Side-chain swaps in a minibinder against YukD

The target is YukD, a protein of the WXG100 secretion system (Wss) from an unclassified Sarcina.

Target sequence: MILIEVHVPVVQEKFEFKADENRLVYDIVNEMRQVISKKLREEDPPVAFELHSREQRRRLPPDNTLSGCGIGDGARLILV

Starting binder: SPEVERKVAERREEAKALPPAALRKLKRQSERAIAKLKPRVNESREDRNNYEVLKAQLAEVEKKLAQ

Modelled complex:
């Protein structure tokens, strides 16, 4: 388990939670998308989101794990 | 407000970490969120503050994309 911060600009919120670093980026993004959809009460669901590392300055490949992307404790991520 | 200014400064730093494709996506997201908030800015202080932060964020994204 690692502690990560995910900023979601579209809802102007930061989420801080413990994540299993062996989970796929895809699974993290999909879970966040579901939370965001409920918060926005959208009938027009959000488009595909992608996760970026602020420190690494890159998109995280969805078919890799957090640990596989070099994401560790205290990582600051941006969901766009 | 100082709270809004702090958030705007943070958004500026975040934009520096995003490649152009992500900045274009953020621009589209910001534009949609701004449109949804605009009718409510006089009804909620929270919505007004969020609107101001989004407008400033969009301006930063547009400036960076123009470079």
């Amino acid at each position: 388990m690692i502690l990560i911060e995910v900023h979601v600009p579209v809802v102007q919120e930061k989420f801080e939670f413990k994540a299993d670093e062996n989970r796929l980026v895809y699974d993290i993004v999909n879970e966040m998308r579901q939370v965001i959809s409920k918060k926005l009460r959208e009938e027009d669901p959000p488009v595909a989101f992608e996760l970026h590392s602020r420190e690494q300055r890159r998109r995280l490949p969805p078919d890799n794990t957090l640990s596989g992307c070099g994401i560790g404790d205290g990582a600051r991520l941006i969901l766009v | 407000s100082p709270e809004v200014e702090r958030k705007v400064a943070e958004r500026r730093e975040e934009a520096k970490a995003l490649p152009p494709a992500a900045l274009r996506k953020l621009k589209r997201q910001s534009e949609r969120a701004i449109a949804k908030l605009k009718p409510r800015v006089n009804e909620s202080r929270e919505d007004r503050n969020n609107y101001e932060v989004l407008k400033a964020q969009l301006a930063e994204v547009e400036k960076k994309l123009a470079q």

None of these binders has been made or assayed; all structures and binding effects are computed predictions.

1. Give me a call on K16R with L54F: keep, cut, or indifferent? Prediction: indifferent; binding is flat, and the starting binder remains the parent. Arg16 repeats Lys16's hydrogen bond to the target's Arg57, which uses the binder's backbone and needs no particular side chain. Phe54 extends Leu54's packing from the target's Gln12 to Pro9 and Val10, without evident reward.

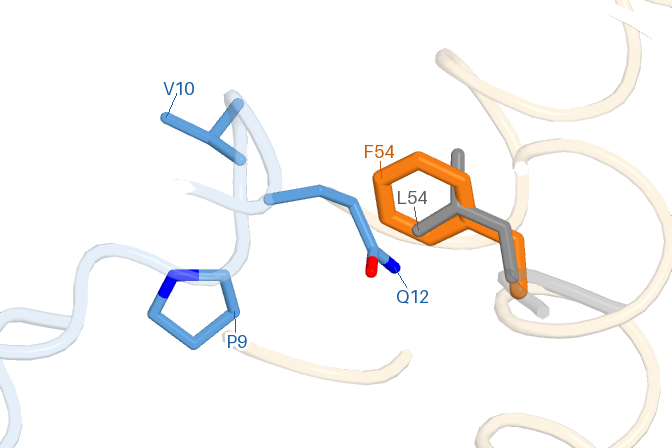
L54F beside the target's Pro9, Val10 and Gln12, with the old side chain gray, the new one orange and target residues blue. Dashes in these pictures mark polar contacts in a single prediction; the text goes by what most predictions agree on, which may be fewer bonds.

2. Should A17V go into the affinity-maturation round? Prediction: optional; binding seems unaffected, so the parent stands. Ala17, in the binder's first helix, rests on the target's Arg54 and Arg57. Valine touches only Arg57, and the binder's Glu14 also leaves Arg54.

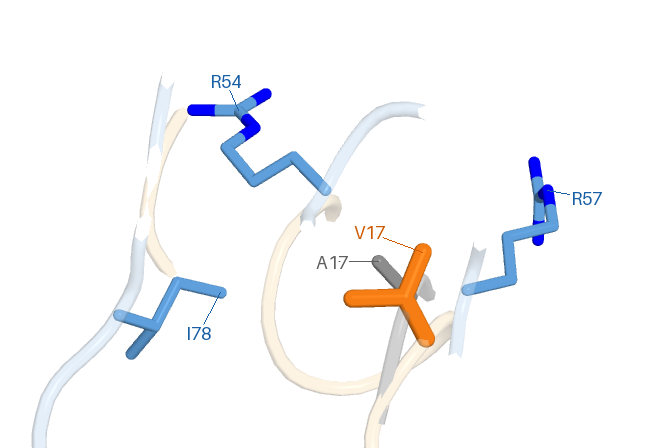
A17V with the target's Arg54, Arg57 and Ile78.

3. Do S30F and A33R make the binder bind the target better? Prediction: yes, binding goes up, and this mutant becomes the parent. In the second helix, Ser30 has no lasting contact and Ala33 only grazes the target's Val10. Phe30 now covers the target's Pro9 and Val10, while Arg33 lies along Val10 and Leu40 and forms a salt bridge with Glu42. Both plausibly suit a greasy patch with an acidic edge, though their shares are unresolved.

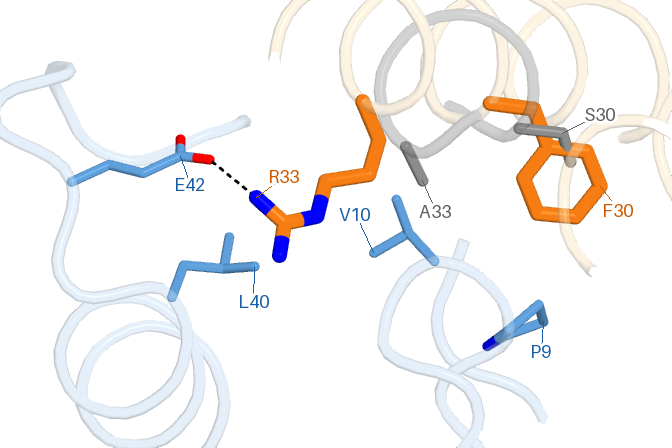
S30F and A33R with the target's Pro9, Val10, Leu40 and Glu42.

4. Evaluate the effect of R33S on affinity. Prediction: affinity decreases, so Arg33 stays. Serine scarcely reaches the target's Val10 and gives up Leu40 and Glu42; the binder's Arg32 loses its salt bridge to Glu42 too. Arginine's length and charge appear to matter here.

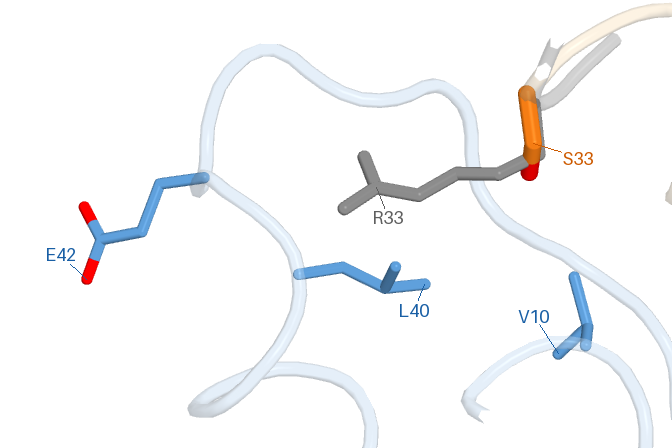
R33S with the target's Val10, Leu40 and Glu42.

5. Is it true that E14K with L26I would leave binding unaffected? Prediction: no, binding would drop sharply, and the mutant is discarded. In the parent, Glu14 hydrogen-bonds to the target's His7 and touches Ile78, while Leu26 sits on Pro9 and Val80. The mutant cannot be placed reliably, so no new contacts can be read. Charge reversal near the target's arginines is one suspect, and isoleucine's different branching is another.

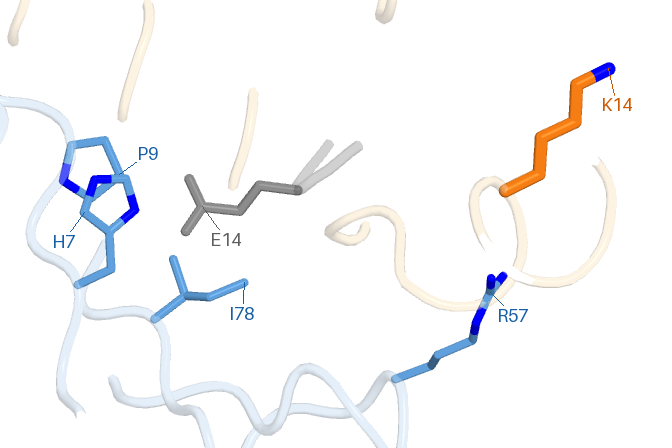
E14K, overlaid on the parent's pose, with the target's His7, Pro9, Arg57 and Ile78.

6. Consider V53S. Does it raise, lower, or preserve binding? Prediction: it raises binding, giving a new parent. Val53, in the third helix, packs against the target's Gln12, whereas serine hydrogen-bonds to it. The binder's Glu14 also gains a salt bridge to the target's Arg54. The benefit may come from removing a branched side chain beside polar Gln12 rather than from the new hydrogen bond.

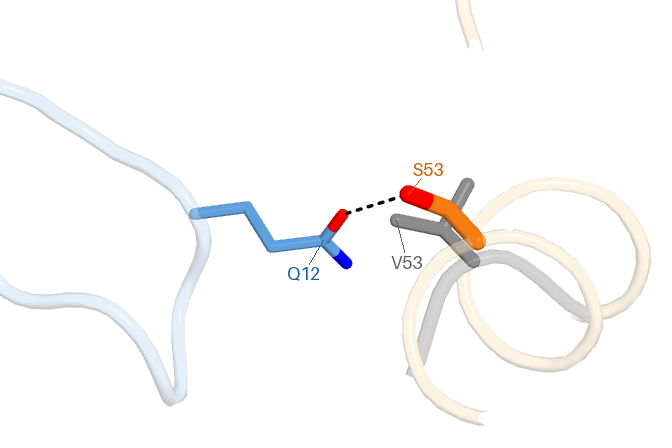
V53S with the target's Gln12.

7. What is the call on K16E: keep, cut, or indifferent? Prediction: cut; binding worsens. Lys16 only brushes the target's Arg57, and Glu16 makes a backbone hydrogen bond to it. Other polar contacts appear too, but the binder's Glu14 loses the target's Arg54 and its Ala17 loses Arg57. This mixed exchange does not clearly explain the decline.

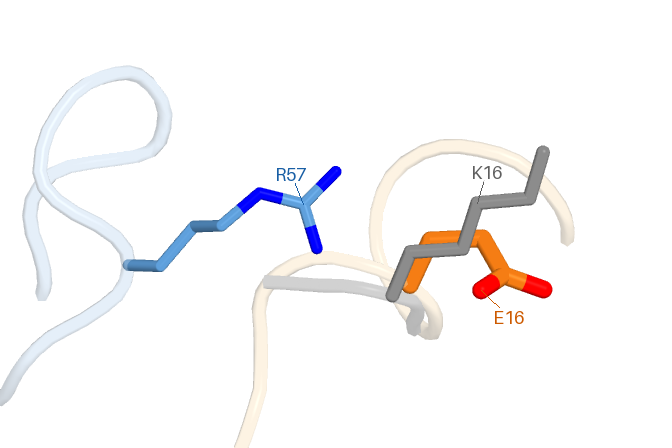
K16E with the target's Arg57.

8. Should K7Q, K16Y and K25I go forward together? Prediction: no; they seem to undermine binding severely. Gln7 drops Lys7's hydrogen bond to the target's Gln12, and Tyr16 finds no stable partner. Lys25 bonds to the backbone of the target's Ala48, pairs with Glu50 and lies on Val80; isoleucine merely touches Glu50. Losing that charged anchor is a plausible cause, though it is not isolated.

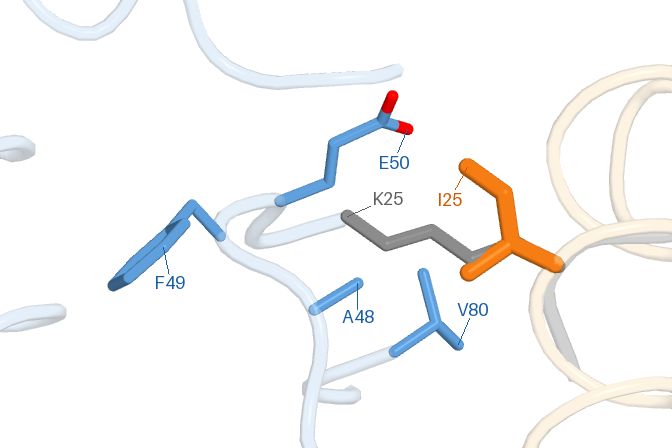
K25I with the target's Ala48, Phe49, Glu50 and Val80.

9. Do L18R, K25L and K36Y improve binding? Prediction: no, the mutant binds far worse and is dropped. Leu18, in the loop after the first helix, nestles against the target's His52, Ile78 and Val80; arginine keeps only Ile78 and adds Pro9. Leu25 retains packing but neither of lysine's polar bonds. Tyr36 reaches the target's Arg41 and Glu42, where Lys36 had no steady contact, but apparently cannot offset the losses.

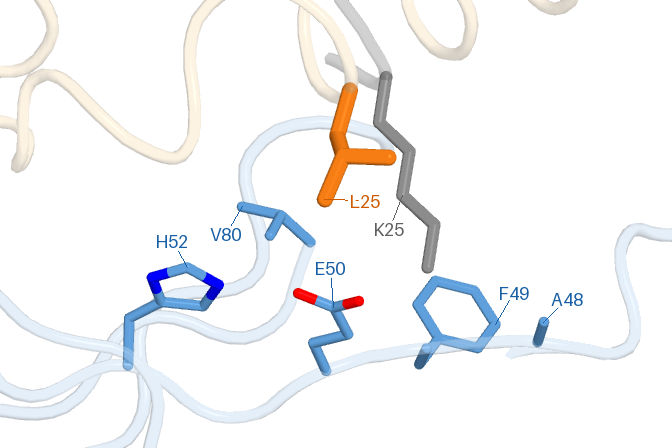
K25L with the target's Ala48, Glu50, His52 and Val80.

10. Evaluate the effect of K25R on affinity. Prediction: no discernible effect, so Lys25 stays. Arginine preserves the salt bridge to the target's Glu50 and the hydrogen bond to Ala48's backbone, adding another to Val80's. Either long, positive side chain seems to serve.

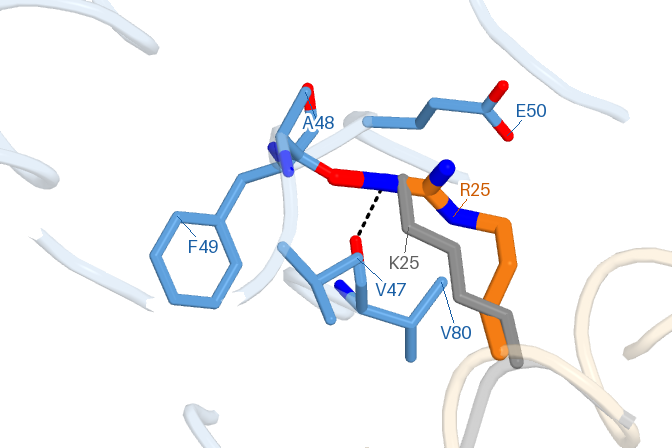
K25R with the target's Ala48, Glu50 and Val80.

11. Would R11I, A17V and K36F leave binding unaffected? Prediction: no, binding would rise, and all three enter the parent. Ile11 replaces arginine against the target's Pro9, a nonpolar match for that ring. Val17 touches the target's Arg54 and Arg57, as alanine did. Phe36 adds packing on the target's Arg41 and Glu42, which Lys36 lacked. Since A17V alone was neutral earlier, the other swaps are likelier contributors, but neither is tested alone.

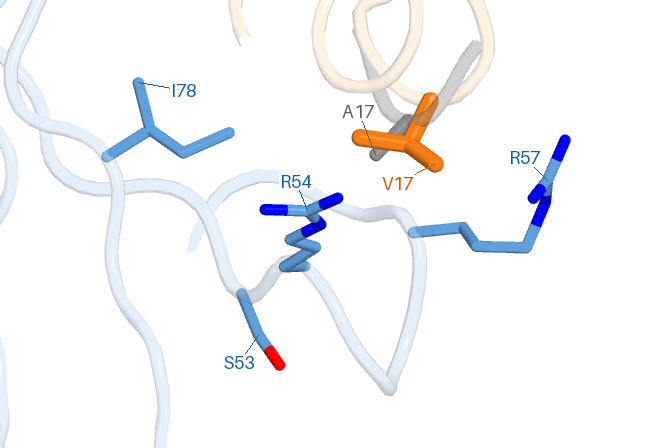
A17V with the target's Arg54, Arg57 and Ile78.

12. Consider V17A with A22R. Do they raise, lower, or preserve binding? Prediction: they lower it greatly, and the parent stands. Ala17 loses valine's contacts with the target's Arg54 and Arg57. Ala22 sits just off the target's Glu50, His52 and Val80, whereas Arg22 pairs with Asp44, and the binder's Lys25 loses its bonds to Ala48 and Glu50. Arginine may be too large for this spot, forcing the binder to shift.

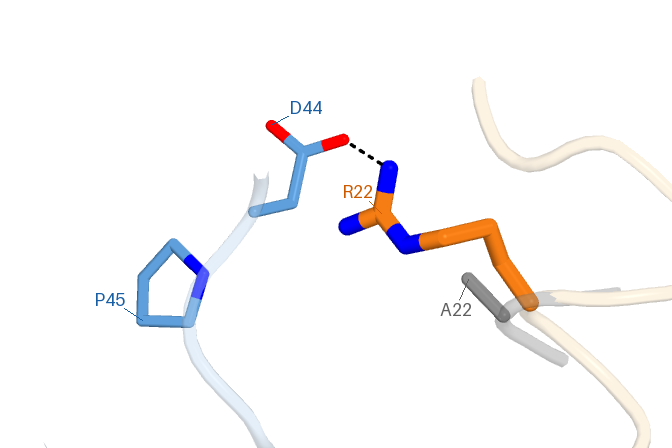
A22R, with the parent overlaid on the new pose, beside the target's Asp44 and Pro45.

13. Give me a call on S1D, V17A and S53G: keep, cut, or indifferent? Prediction: indifferent; binding is flat and the parent is retained. Neither Ser1 nor Asp1 engages the target. Ala17 now holds both of valine's arginine contacts, which points to A22R as the trouble in the previous mutant. Gly53 gives up serine's hydrogen bond to the target's Gln12, while the binder's Lys7 gains one.

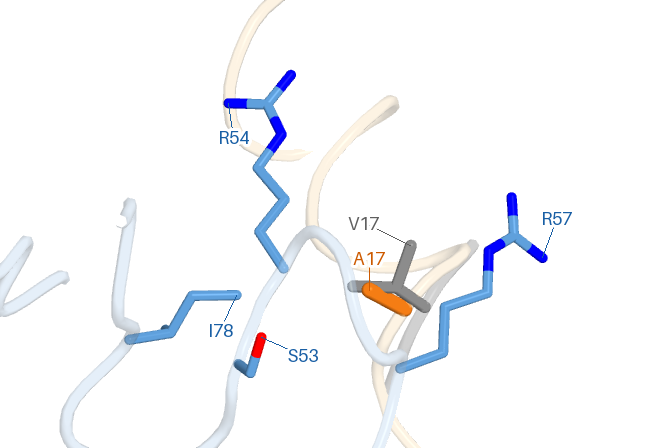
V17A with the target's Arg54, Arg57 and Ile78.

14. Should S53A go into the maturation round? Prediction: optional; binding seems unaffected, and Ser53 stays. Alanine cannot make serine's hydrogen bond and hardly meets the target's Gln12. That bond therefore looks dispensable, and small size better explains serine's advantage over valine.

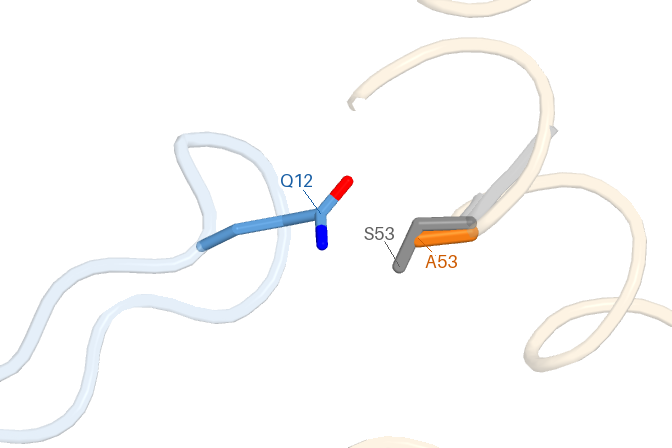
S53A with the target's Gln12.

15. Does Q29L make the binder bind better? Prediction: no, binding stays about the same, as does the parent. Leucine keeps glutamine's packing on the target's Val10 and Val80 and adds Pro46 and Phe49. However, the binder's Lys25 loses its salt bridge to the target's Glu50, perhaps cancelling the hydrophobic gain.

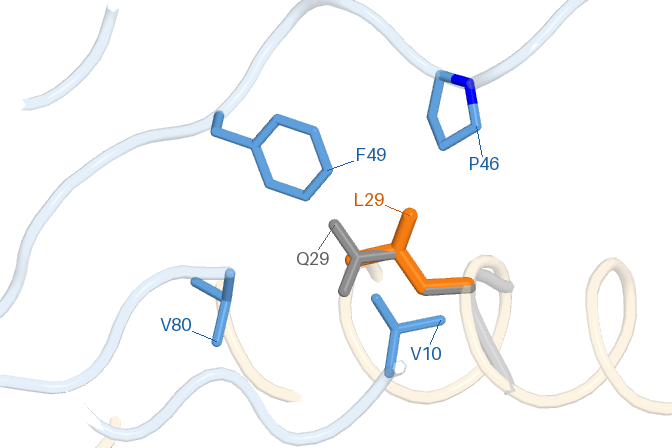
Q29L with the target's Val10, Pro46, Phe49 and Val80.

16. Evaluate the effect of P19S on affinity. Prediction: no discernible effect, and Pro19 remains. Serine abandons proline's contact with the target's His52, and the neighbouring Leu18 slips off the target's Ile78. These particular contacts seem to contribute little.

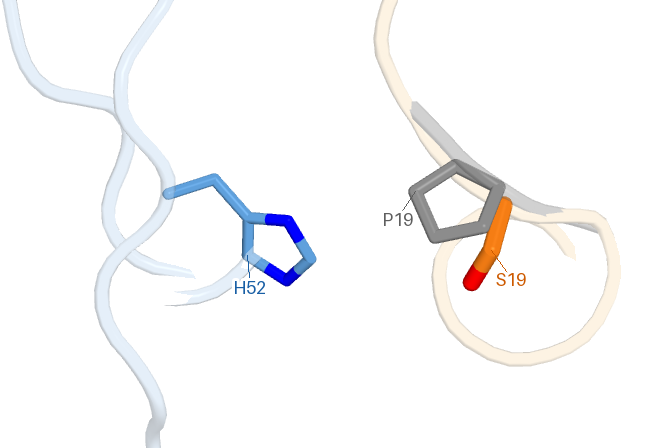
P19S with the target's His52.

17. Is it true that E10D, E14D and L54M would leave binding unaffected? Prediction: yes, essentially unaffected, so the parent continues. Asp10 keeps the salt bridge to the target's Lys14 but loses Arg54 and His7. Asp14 still hydrogen-bonds to His7 and takes over the pairing with Arg54. Met54 adds the target's Val10 to leucine's contact with Gln12. The shorter acids appear able to satisfy the same basic patch.

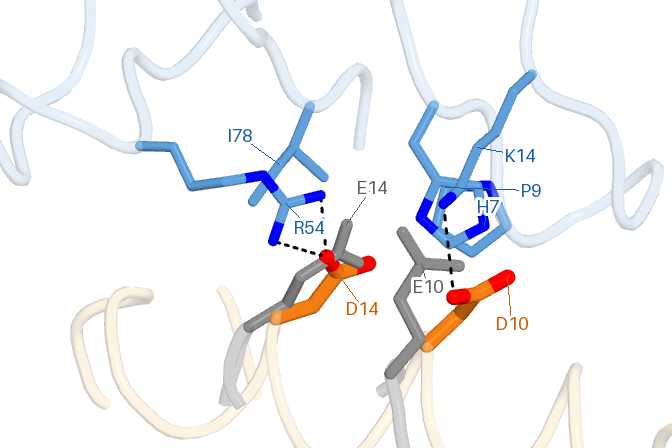
E10D and E14D with the target's His7, Lys14, Arg54 and Ile78.

18. Consider E14W, K25F and R32H. Do they raise, lower, or preserve binding? Prediction: they lower it, and none is kept. Trp14 retains the hydrogen bond to the target's His7 and spreads over Ser53, Arg54 and Arg76 through Ile78. Phe25 touches only the target's Ala48, forfeiting lysine's polar bonds. His32 trades arginine's salt bridge to the target's Glu42 for a hydrogen bond and loses the backbone of Asp44. Broader packing apparently cannot replace the lost charges.

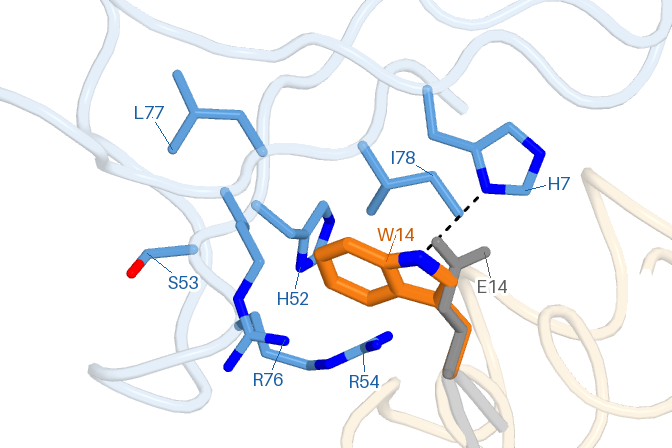
E14W with the target's His7, Ser53, Arg54, Arg76, Leu77 and Ile78.

19. What is the call on L18Y with F30Y: keep, cut, or indifferent? Prediction: cut; binding worsens greatly. Tyr18 holds the target's Ile78 but loses leucine's contacts with His52 and Val80. Tyr30 covers the target's Pro9 and Val10 as phenylalanine does. The contacts implicate position 18, though a hydroxyl on the greasy patch at position 30 could also be costly.

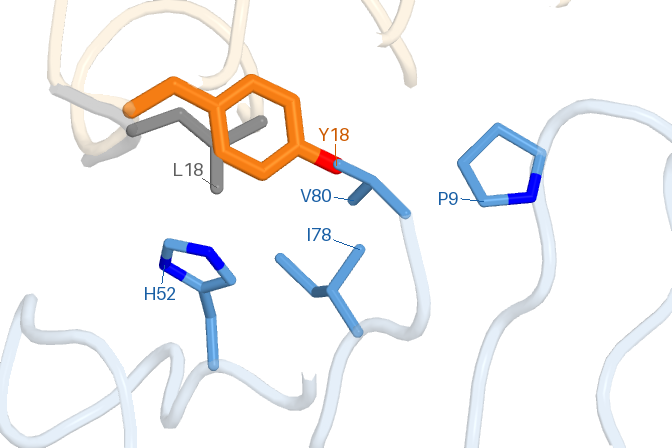
L18Y with the target's Pro9, His52, Ile78 and Val80.

The best design overall is mutant 11, carrying R11I, A17V, S30F, A33R, K36F and V53S. It is predicted to bind far better than the start, with a confidently modelled interface.

Final binder: SPEVERKVAEIREEAKVLPPAALRKLKRQFERRIAFLKPRVNESREDRNNYESLKAQLAEVEKKLAQ

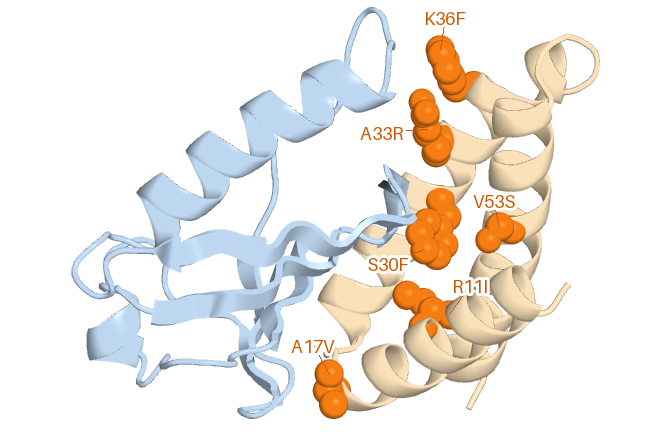
The final complex, with the target pale blue, the binder pale orange and side chains that differ from the start as orange spheres.

The predictions favor a nonpolar centre with matched charges around it. The binder's Ile11, Leu26 and Phe30 cover the target's Pro9 and Val10, Leu18 fits against His52, Ile78 and Val80, and Phe36 rests on Arg41 and Glu42. Acids at binder positions 10 and 14 suit the target's His7, Lys14 and Arg54. Lysine or arginine at 25 suits its Glu50 and nearby backbone, and arginines at 32 and 33 meet its Glu42. Binder position 53, beside the target's Gln12, does best small, while 17, 19, 29 and 54 tolerate the swaps tried.

The predictions disfavor serine at 33 and glutamate at 16. On the weaker evidence of combined swaps, they also argue against hydrophobic replacements at 25, arginine or tyrosine at 18, arginine at 22, and E14K paired with L26I.